# Tuning an antibody against a Brevibacillus protein

The target is ABC-three component system middle component 6 from Brevibacillus, possibly just one domain of it.

Target sequence: MKLTPNKHFNVQKSLLVKTTFLINILVSEPYVKFDELYRRYIAKDSGNDFKSFILALDLLFVLGKIRYFKDNDTIGLIINETK

Starting antibody Fv: VH: QVQLVQSGAEVKKPGSSVKVSCKASGYTFSDYLMHWVRQAPGQGLEWIGYIFPLFGVAEYNQKFKDKATITADESTNTAYMELSSLRSEDTAVYYCARLQAESNYWGQGTLVTVSS VL: DIQMTQSPSTLSASVGDRVTITCSASSSVSNVHWYQQKPGKAPKLLIYTTSNLASGVPARFSGSGSGTEFTLTISSLQPDDFATYYCHQMGGSPSTFGQGTKVEVK

Modelled complex:
């Protein structure tokens, strides 16, 4: 994910930091309840809010890195292991 | 198979710096966090930080924020950790690791010895 | 920082003994992972997410706990089990390890 340097680059970099924190949680716990993931996201930084949480999840979803498990309202990383 | 191969042991003087490499193979390097962990002689394990190569974003244990710099080169599937202003208490084995809940892969470790 | 304190720090045991190692967190954590380490080697994952046995790990190892108290149990110690054991939490920042428990021959 490469961006042209400017004001928008700085805003997008902040989102990438927040998104990477979500990845860190999801790699340590294969399945996390949606509300539990949000609770931990909020606890990390007082500036974290629901809007940025959804943007970070949307980014991970668009990149094909997460999936949603409807049956138990959980999120997990998609693992693309090479043999 | 997943493999993490680290650079060789280093002997350094106080005040110098060292750059440890960790070459990954057998998986899509950019898709996983790479962690760095150290272990001083006779001591326990201490987490330094991680990098997500896809984003180029690194996060650090606050203790190491001014000591360590973690980077990644996607073109060579290699993660790096540079330690600056080395002191004797930085003598340790340094590991890279891919820490996924179900599966862990660790490098062989790199001994960095800091002595005058 | 969430401090992980293991007990005991050193444990002398014989083959066949039931071994119990505890890990106490200074504040609540969602899960703990357990590692085995032998001299000169990288840590090896034993238990992930508190109670799940990692691939290739013998069934005599088990884990349990929640909140601030977690336990690793070896039901019948084998010669290969003399090693140092670490608990690890990854949910907090920074991620932290316990100080280690050395299991040695009685």
């Amino acid at each position: 994910m490469k961006l042209t340097p400017n004001k928008h680059f700085n805003v997008q970099k902040s989102l990438l930091v927040k998104t990477t924190f979500l990845i860190n949680i999801l790699v340590s716990e294969p399945y996390v309840k949606f509300d539990e993931l949000y609770r931990r996201y909020i606890a990390k930084d007082s500036g974290n809010d629901f809007k940025s949480f959804i943007l970070a999840l949307d980014l991970l979803f668009v990149l094909g890195k997460i999936r949603y498990f409807k049956d138990n309202d959980t999120i997990g990383l998609i693992i693309n292991e090479t043999k | 198979q997943v493999q993490l191969v680290q650079s060789g042991a280093e002997v350094k003087k106080p005040g110098s710096s060292v750059k440890v490499s960790c070459k990954a193979s057998g998986y899509t390097f950019s898709d996983y966090l790479m962690h760095w962990v150290r272990q001083a002689p006779g001591q326990g394990l201490e987490w330094i930080g991680y990098i997500f190569p896809l984003f180029g974003v690194a996060e650090y244990n606050q203790k190491f924020k001014d000591k360590a710099t973690i980077t990644a080169d996607e073109s060579t599937n290699t993660a790096y950790m540079e330690l600056s202003s080395l002191r004797s208490e930085d003598t340790a084995v340094y590991y890279c690791a891919r820490l996924q809940a179900e599966s862990n892969y660790w490098g062989q470790g790199t001994l960095v010895t800091v002595s005058s | 920082d969430i401090q992980m304190t293991q007990s005991p720090s050193t444990l002398s045991a014989s083959v066949g003994d039931r071994v119990t190692i505890t890990c106490s967190a200074s504040s609540s954590v969602s899960n703990v992972h357990w590692y085995q380490q032998k001299p000169g080697k990288a840590p090896k994952l034993l238990i992930y997410t508190t109670s799940n046995l990692a691939s290739g790990v013998p069934a005599r190892f088990s884990g349990s706990g929640s909140g601030t108290e977690f336990t690793l149990t070896i039901s019948s110690l084998q010669p290969d089990d003399f090693a140092t054991y670490y608990c690890h939490q990854m949910g907090g920042s920074p991620s932290t390890f316990g100080q280690g428990t050395k299991v040695e021959v009685k």

Residues are numbered sequentially along each chain. The site follows a target helix from L16 to S28, continues through E29, P30 and Y31, and includes a charged helical face spanning E36 to K44, plus L63 and K65. All structures and outcomes here were computed, not measured.

## Step 1: CDR-H3

Heavy-chain Q100E replaced a glutamine that only grazed target V27, L77 and I79. The substitution was predicted to boost binding and became the current lead. The glutamate rested against V27 without forming a salt bridge, so its charge offers no obvious explanation. The benefit may have been indirect, since heavy-chain E59 now paired with target K44.

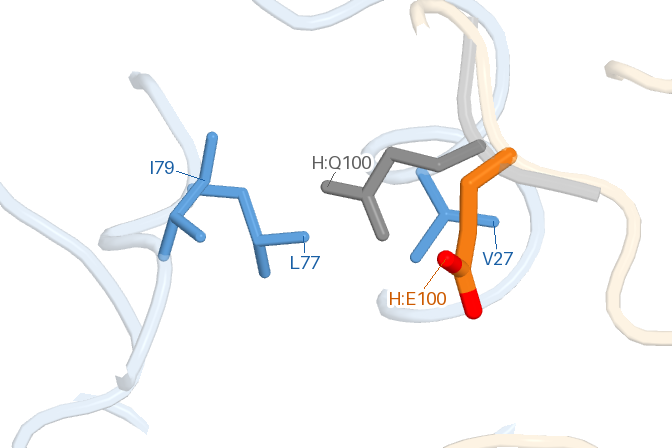
Heavy-chain Q100E beside target V27, L77 and I79, with the old side chain gray, the new one orange and target residues blue. Dashes in these pictures mark polar contacts in a single prediction; only those that persist from model to model count as bonds in the text.

## Step 2: CDR-H2 and CDR-L3

Heavy-chain A58I and light-chain G92Y changed two residues with no steady target contact. Computed binding went up, and both were carried forward. The isoleucine stayed off the target, while the tyrosine lay against target R40 and A43, and heavy-chain H35 gained a hydrogen bond to target N24. Aromatic rings suit arginine's flat side chain, though neither substitution can take sole credit.

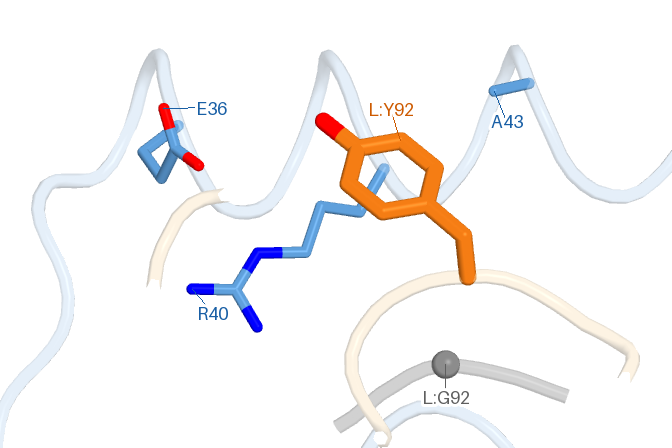
Light-chain G92Y near target E36, R40 and A43.

## Step 3: Heavy-chain loops and CDR-L3

Heavy-chain L33F, E100Q and S103Y came with light-chain S95Q. The leucine had touched target I23 and N24, the glutamate V27, and the serines nothing consistently. This variant ranked far lower. The phenylalanine also reached target T20 and V27, but heavy-chain H35 and Y50 lost hold of N24. The ring may have crowded its neighbors, and undoing step 1 probably hurt too.

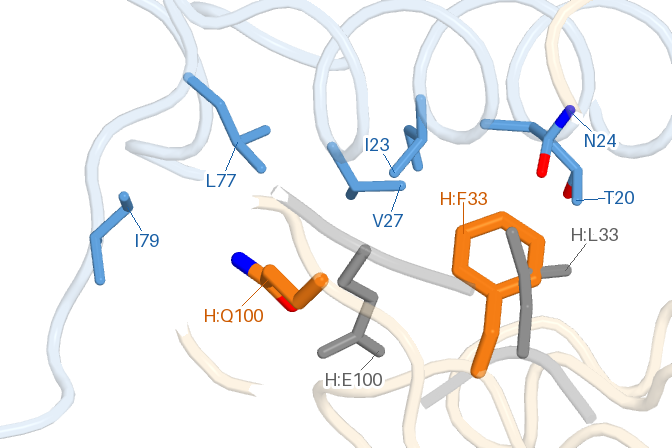
Heavy-chain L33F and E100Q with target T20, I23, N24, V27, L77 and I79.

## Step 4: CDR-H3 and CDR-L3

Heavy-chain E102P altered a residue clear of the target, and light-chain Y92N removed the ring on target R40 and A43. Computed binding held about steady, leaving the lead unchanged. Neither newcomer made steady contact, which suggests the tyrosine was dispensable, at least in this pairing.

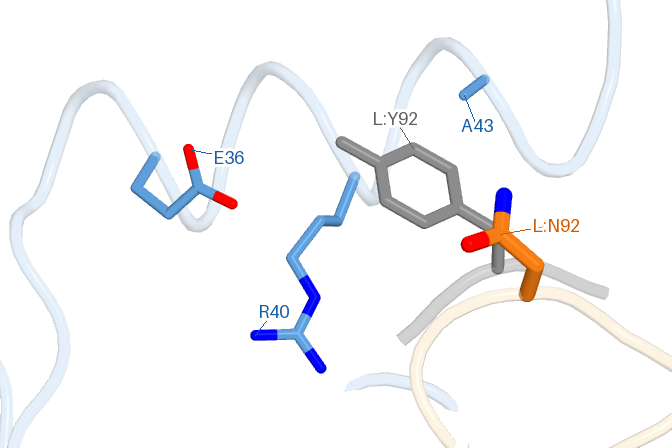
Light-chain Y92N beside target E36, R40 and A43.

## Step 5: CDR-H2 and CDR-L3

Heavy-chain Y50F took the hydroxyl off a ring touching target T20 and N24, while light-chain Y92L replaced the tyrosine on R40 and A43. The pair was predicted to diminish binding. The phenylalanine kept both contacts, the leucine made none, and heavy-chain H35 lost its bond to target N24. Perhaps the hydroxyl helped organize that polar spot.

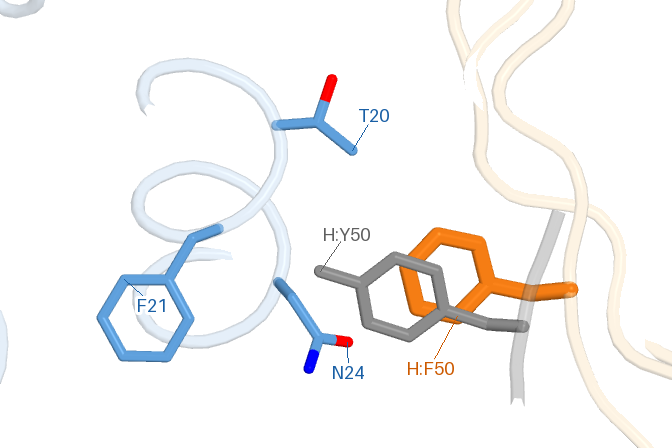
Heavy-chain Y50F with target T20, F21 and N24.

## Step 6: CDR-H1 and CDR-H2

Heavy-chain L33S shortened the leucine on target I23 and N24, and heavy-chain F55Y added a hydroxyl to the ring against L16, T19, I23 and L63. Computed binding fell sharply, and no reliable pose emerged. Both substitutions brought polarity to a largely greasy surface, a plausible cost.

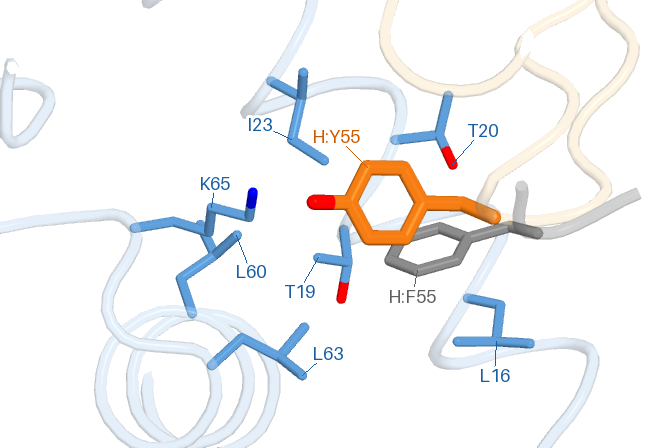
Heavy-chain F55Y laid onto the lead's pose, with target L16, T19, T20, I23, L60, L63 and K65.

## Step 7: CDR-H2 and CDR-L3

Heavy-chain Y50R replaced the ring on target T20 and N24, and light-chain G91R replaced a glycine that brushed F21, I25 and R40. The pair was predicted to destabilize the complex severely, leaving its arrangement uncertain. Two long, charged side chains may have been hard to bury, especially near target R40.

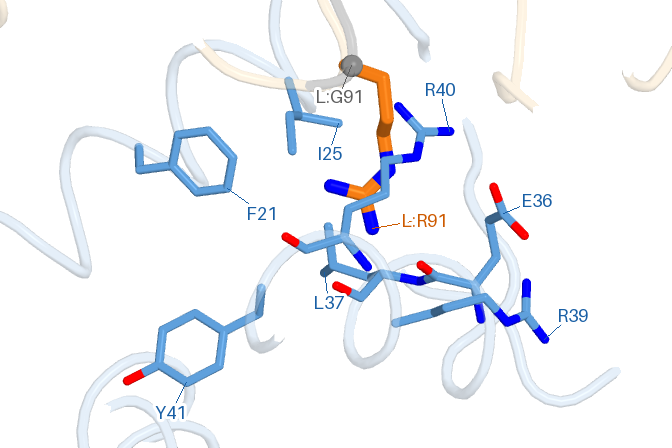
Light-chain G91R laid onto the lead's pose, among target F21, I25, E36, L37, R39, R40 and Y41.

## Step 8: Heavy-chain loops

Heavy-chain L33Y, Y50Q, F55H and E100H changed residues that together covered target L16, T19, T20, I23, N24, V27 and L63. The design ranked much lower and could not be placed with confidence. Reshaping so much of the contact surface with polar groups likely spoiled the fit.

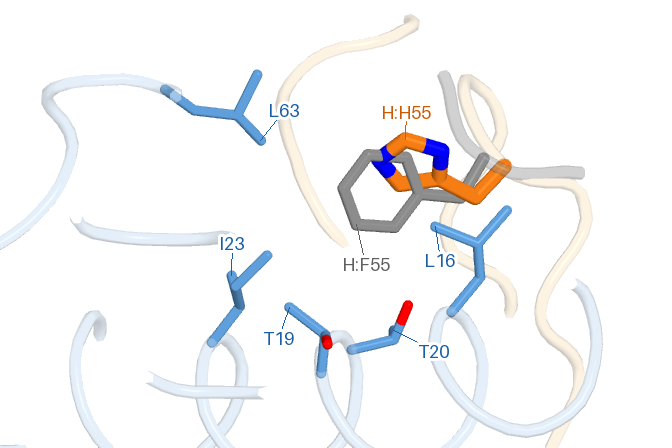
Heavy-chain F55H laid onto the lead's pose, facing target L16, T19, T20, I23 and L63.

## Step 9: CDR-H2, CDR-H3 and CDR-L3

Heavy-chain I58T and E102K, both off the target, joined light-chain M90Y and Y92G, whose old side chains touched target S28 and R40/A43, respectively. Computed binding went down. The new tyrosine still met S28, but the glycine contacted nothing steadily. Reversing both changes from step 2 may have contributed.

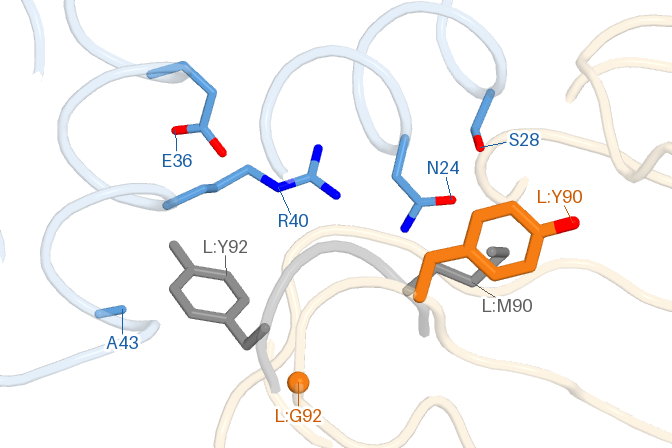
Light-chain M90Y and Y92G with target N24, S28, E36, R40 and A43.

## Step 10: Loops on both chains

Heavy-chain L33Y and A101I accompanied light-chain T49H and M90S. The leucine had touched target I23 and N24, and the other three all met S28. The alanine also touched target P30 and made a backbone hydrogen bond with V27, while the threonine touched E29. The set was predicted to diminish binding greatly, with no dependable pose. Three larger side chains may have overfilled close contacts.

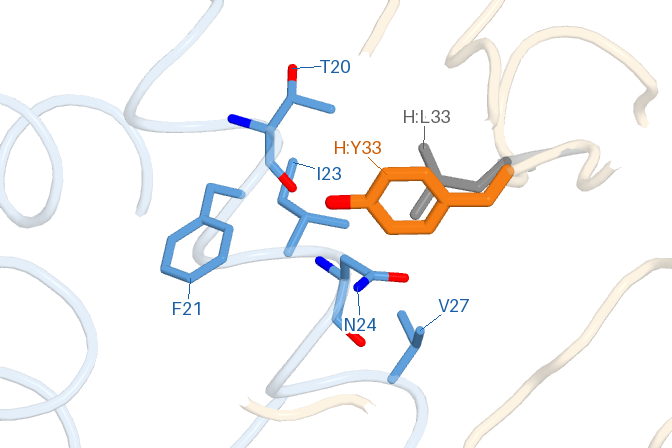
Heavy-chain L33Y laid onto the lead's pose, near target T20, F21, I23, N24 and V27.

## Step 11: CDR-H3

Heavy-chain E102R reversed the charge of a residue with no steady target contact. The ranking barely moved, and the lead stayed. Arginine also made no lasting contact, so this position seems indifferent to charge.

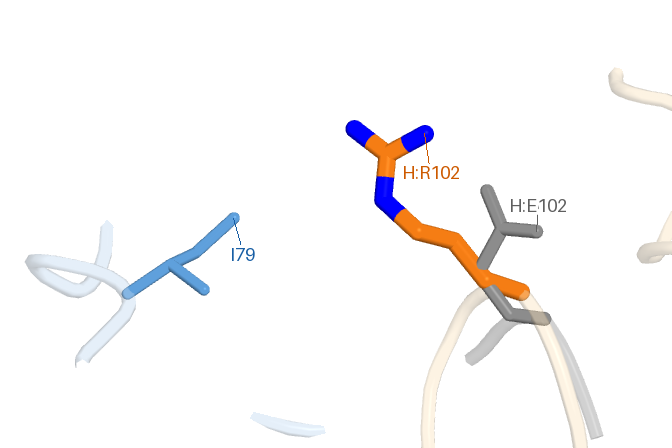
Heavy-chain E102R with target I79.

## Step 12: Loops and light-chain framework

Heavy-chain F55N and A101Y changed the ring on the target's L16/L63 patch and the alanine against V27, S28 and P30. Light-chain S30E and Y48I replaced a serine hydrogen-bonded to target E36 and R40 and a tyrosine on P30. Computed binding dropped steeply, without a trustworthy pose. Lost hydrophobic contact, crowding and repulsion from target E36 are all possible causes.

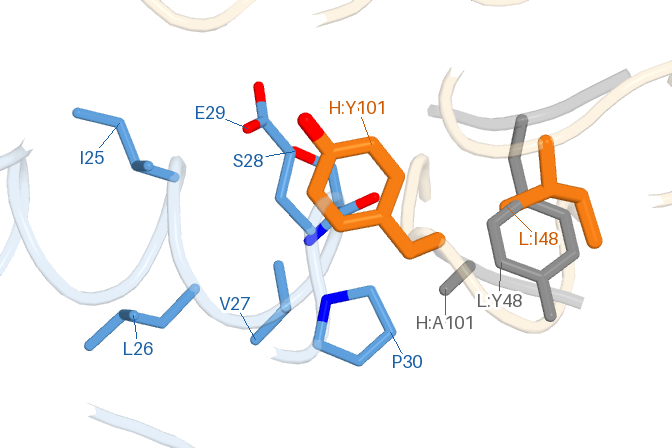
Heavy-chain A101Y and light-chain Y48I laid onto the lead's pose, along target I25 through P30.

## Step 13: CDR-H2 and CDR-L1

Heavy-chain F55Q replaced the ring on target L16, T19, I23 and L63, and light-chain H33N replaced a histidine touching S28. This pair ranked far lower, and its pose was unresolved. An amide is probably a poor stand-in for phenylalanine on that patch, although the histidine's loss could also matter.

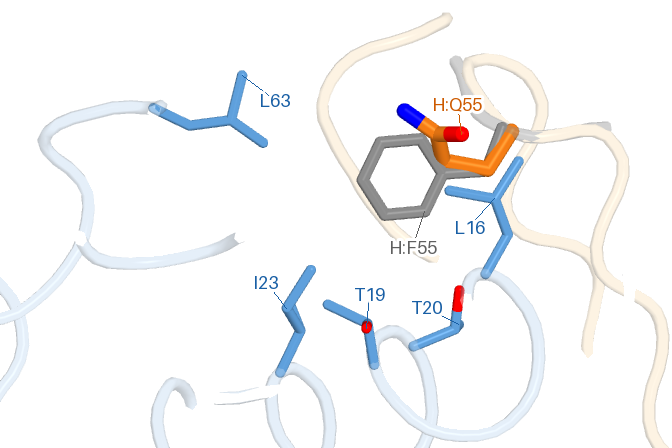
Heavy-chain F55Q laid onto the lead's pose, beside target L16, T19, T20, I23 and L63.

## Step 14: CDR-H2, CDR-L2 and CDR-L3

Heavy-chain F55W enlarged that same ring, and heavy-chain E59L removed the partner of target K44. Light-chain T49S and G91W changed the threonine at target S28 and E29 and the glycine skimming F21, I25 and R40. The combination was predicted to destabilize the complex strongly, and no convincing pose remained. The tryptophans may have been too bulky, compounding the missing salt bridge.

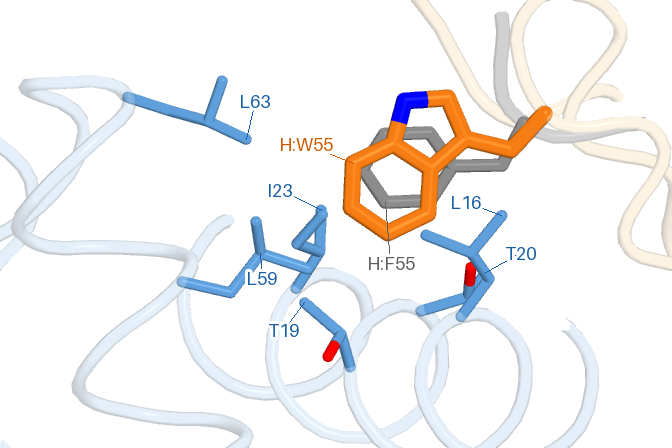
Heavy-chain F55W laid onto the lead's pose, with target L16, T19, T20, I23, L59 and L63.

## Step 15: CDR-L1

Light-chain S30N replaced the serine that hydrogen-bonded to target E36 and R40. On its own, it sent computed binding far down. Asparagine kept the E36 bond and merely leaned on R40, while heavy-chain H35 and F55 lost contact with target N24 and I23, respectively. The larger residue may have shifted the whole antibody, though these changes do not fully explain so large a drop.

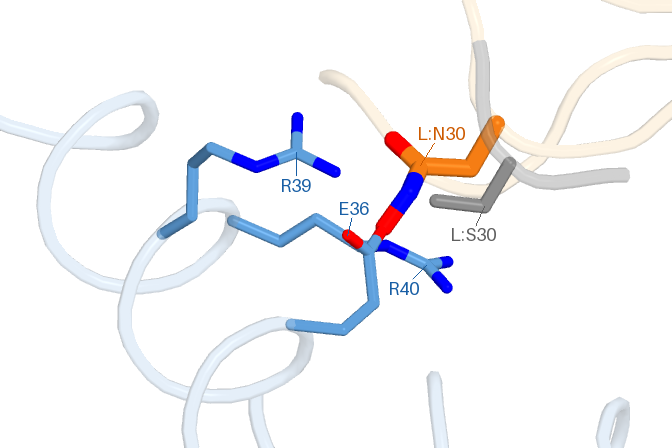
Light-chain S30N near target E36, R39 and R40.

## Step 16: Heavy-chain loops and CDR-L2

Heavy-chain Y32H and E102R changed residues off the target, and heavy-chain F52Y modified a ring on target T20 and I23. Light-chain T49Q lengthened a threonine that touched target E29 and hydrogen-bonded to the S28 backbone. The set was predicted to boost binding, and all four were kept.

The tyrosine preserved both contacts, while the glutamine stayed on target E29 and now bonded to the Y31 backbone. Heavy-chain D31 also formed a salt bridge with target K65, as it had in several lower-ranked variants. Glutamine's longer reach may have helped, but only E102R was tested alone, and it was neutral.

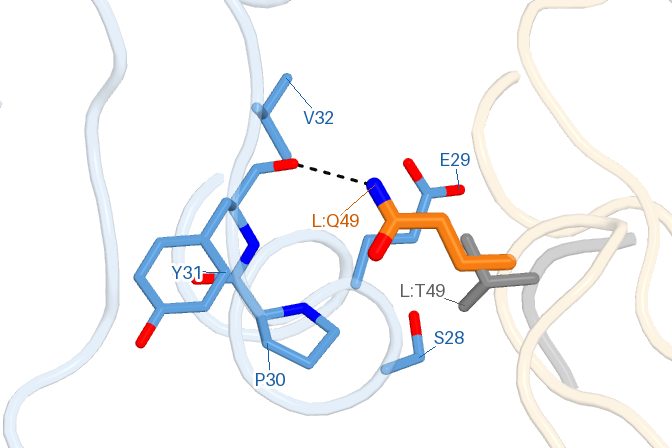
Light-chain T49Q beside target S28, E29, P30, Y31 and V32.

## The final design

Step 16 gave the best design, which ranked far higher than the start and had a confidently predicted interface. It carried heavy-chain Y32H, F52Y, A58I, Q100E and E102R, with light-chain T49Q and G92Y.

Final sequence: VH: QVQLVQSGAEVKKPGSSVKVSCKASGYTFSDHLMHWVRQAPGQGLEWIGYIYPLFGVIEYNQKFKDKATITADESTNTAYMELSSLRSEDTAVYYCARLEARSNYWGQGTLVTVSS VL: DIQMTQSPSTLSASVGDRVTITCSASSSVSNVHWYQQKPGKAPKLLIYQTSNLASGVPARFSGSGSGTEFTLTISSLQPDDFATYYCHQMGYSPSTFGQGTKVEVK

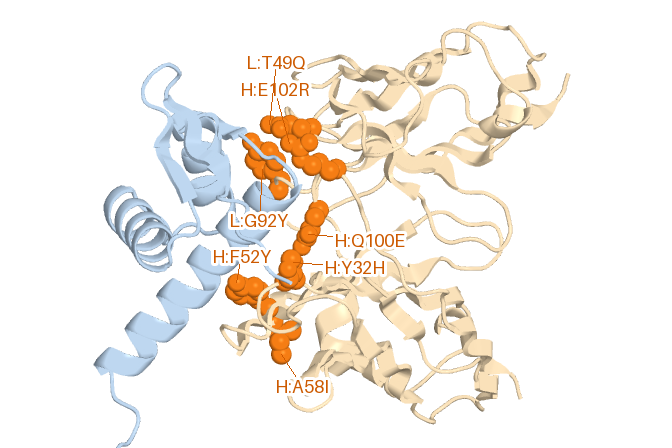
The final complex, with the target pale blue, the antibody pale orange and side chains that differ from the start as orange spheres.

## What this target wants

Along the target helix from L16 to N24, the predictions favored hydrophobic heavy-chain residues of matching size: L33, F55 and V57, with aromatic rings at 50 and 52 and H35 bonding to target N24. Every variant altering heavy-chain L33, Y50 or F55 ranked lower, though always with other substitutions present.

Around target V27 to Y31, the predictions favored heavy-chain E100 and a small A101, with light-chain H33, Y48 and M90 packing nearby and Q49 reaching the backbone. On the charged face, they favored a compact light-chain S30 at target E36 and an acidic heavy-chain E59 opposite K44. Light-chain Y92 covered target R40 but appeared replaceable, and heavy-chain 102 tolerated very different residues.

The predictions argued against polar or oversized replacements for heavy-chain F55, and against added bulk at heavy-chain 33 and 101 or light-chain 30 and 91. Of these warnings, only the one at light-chain 30 rests on a substitution tested alone.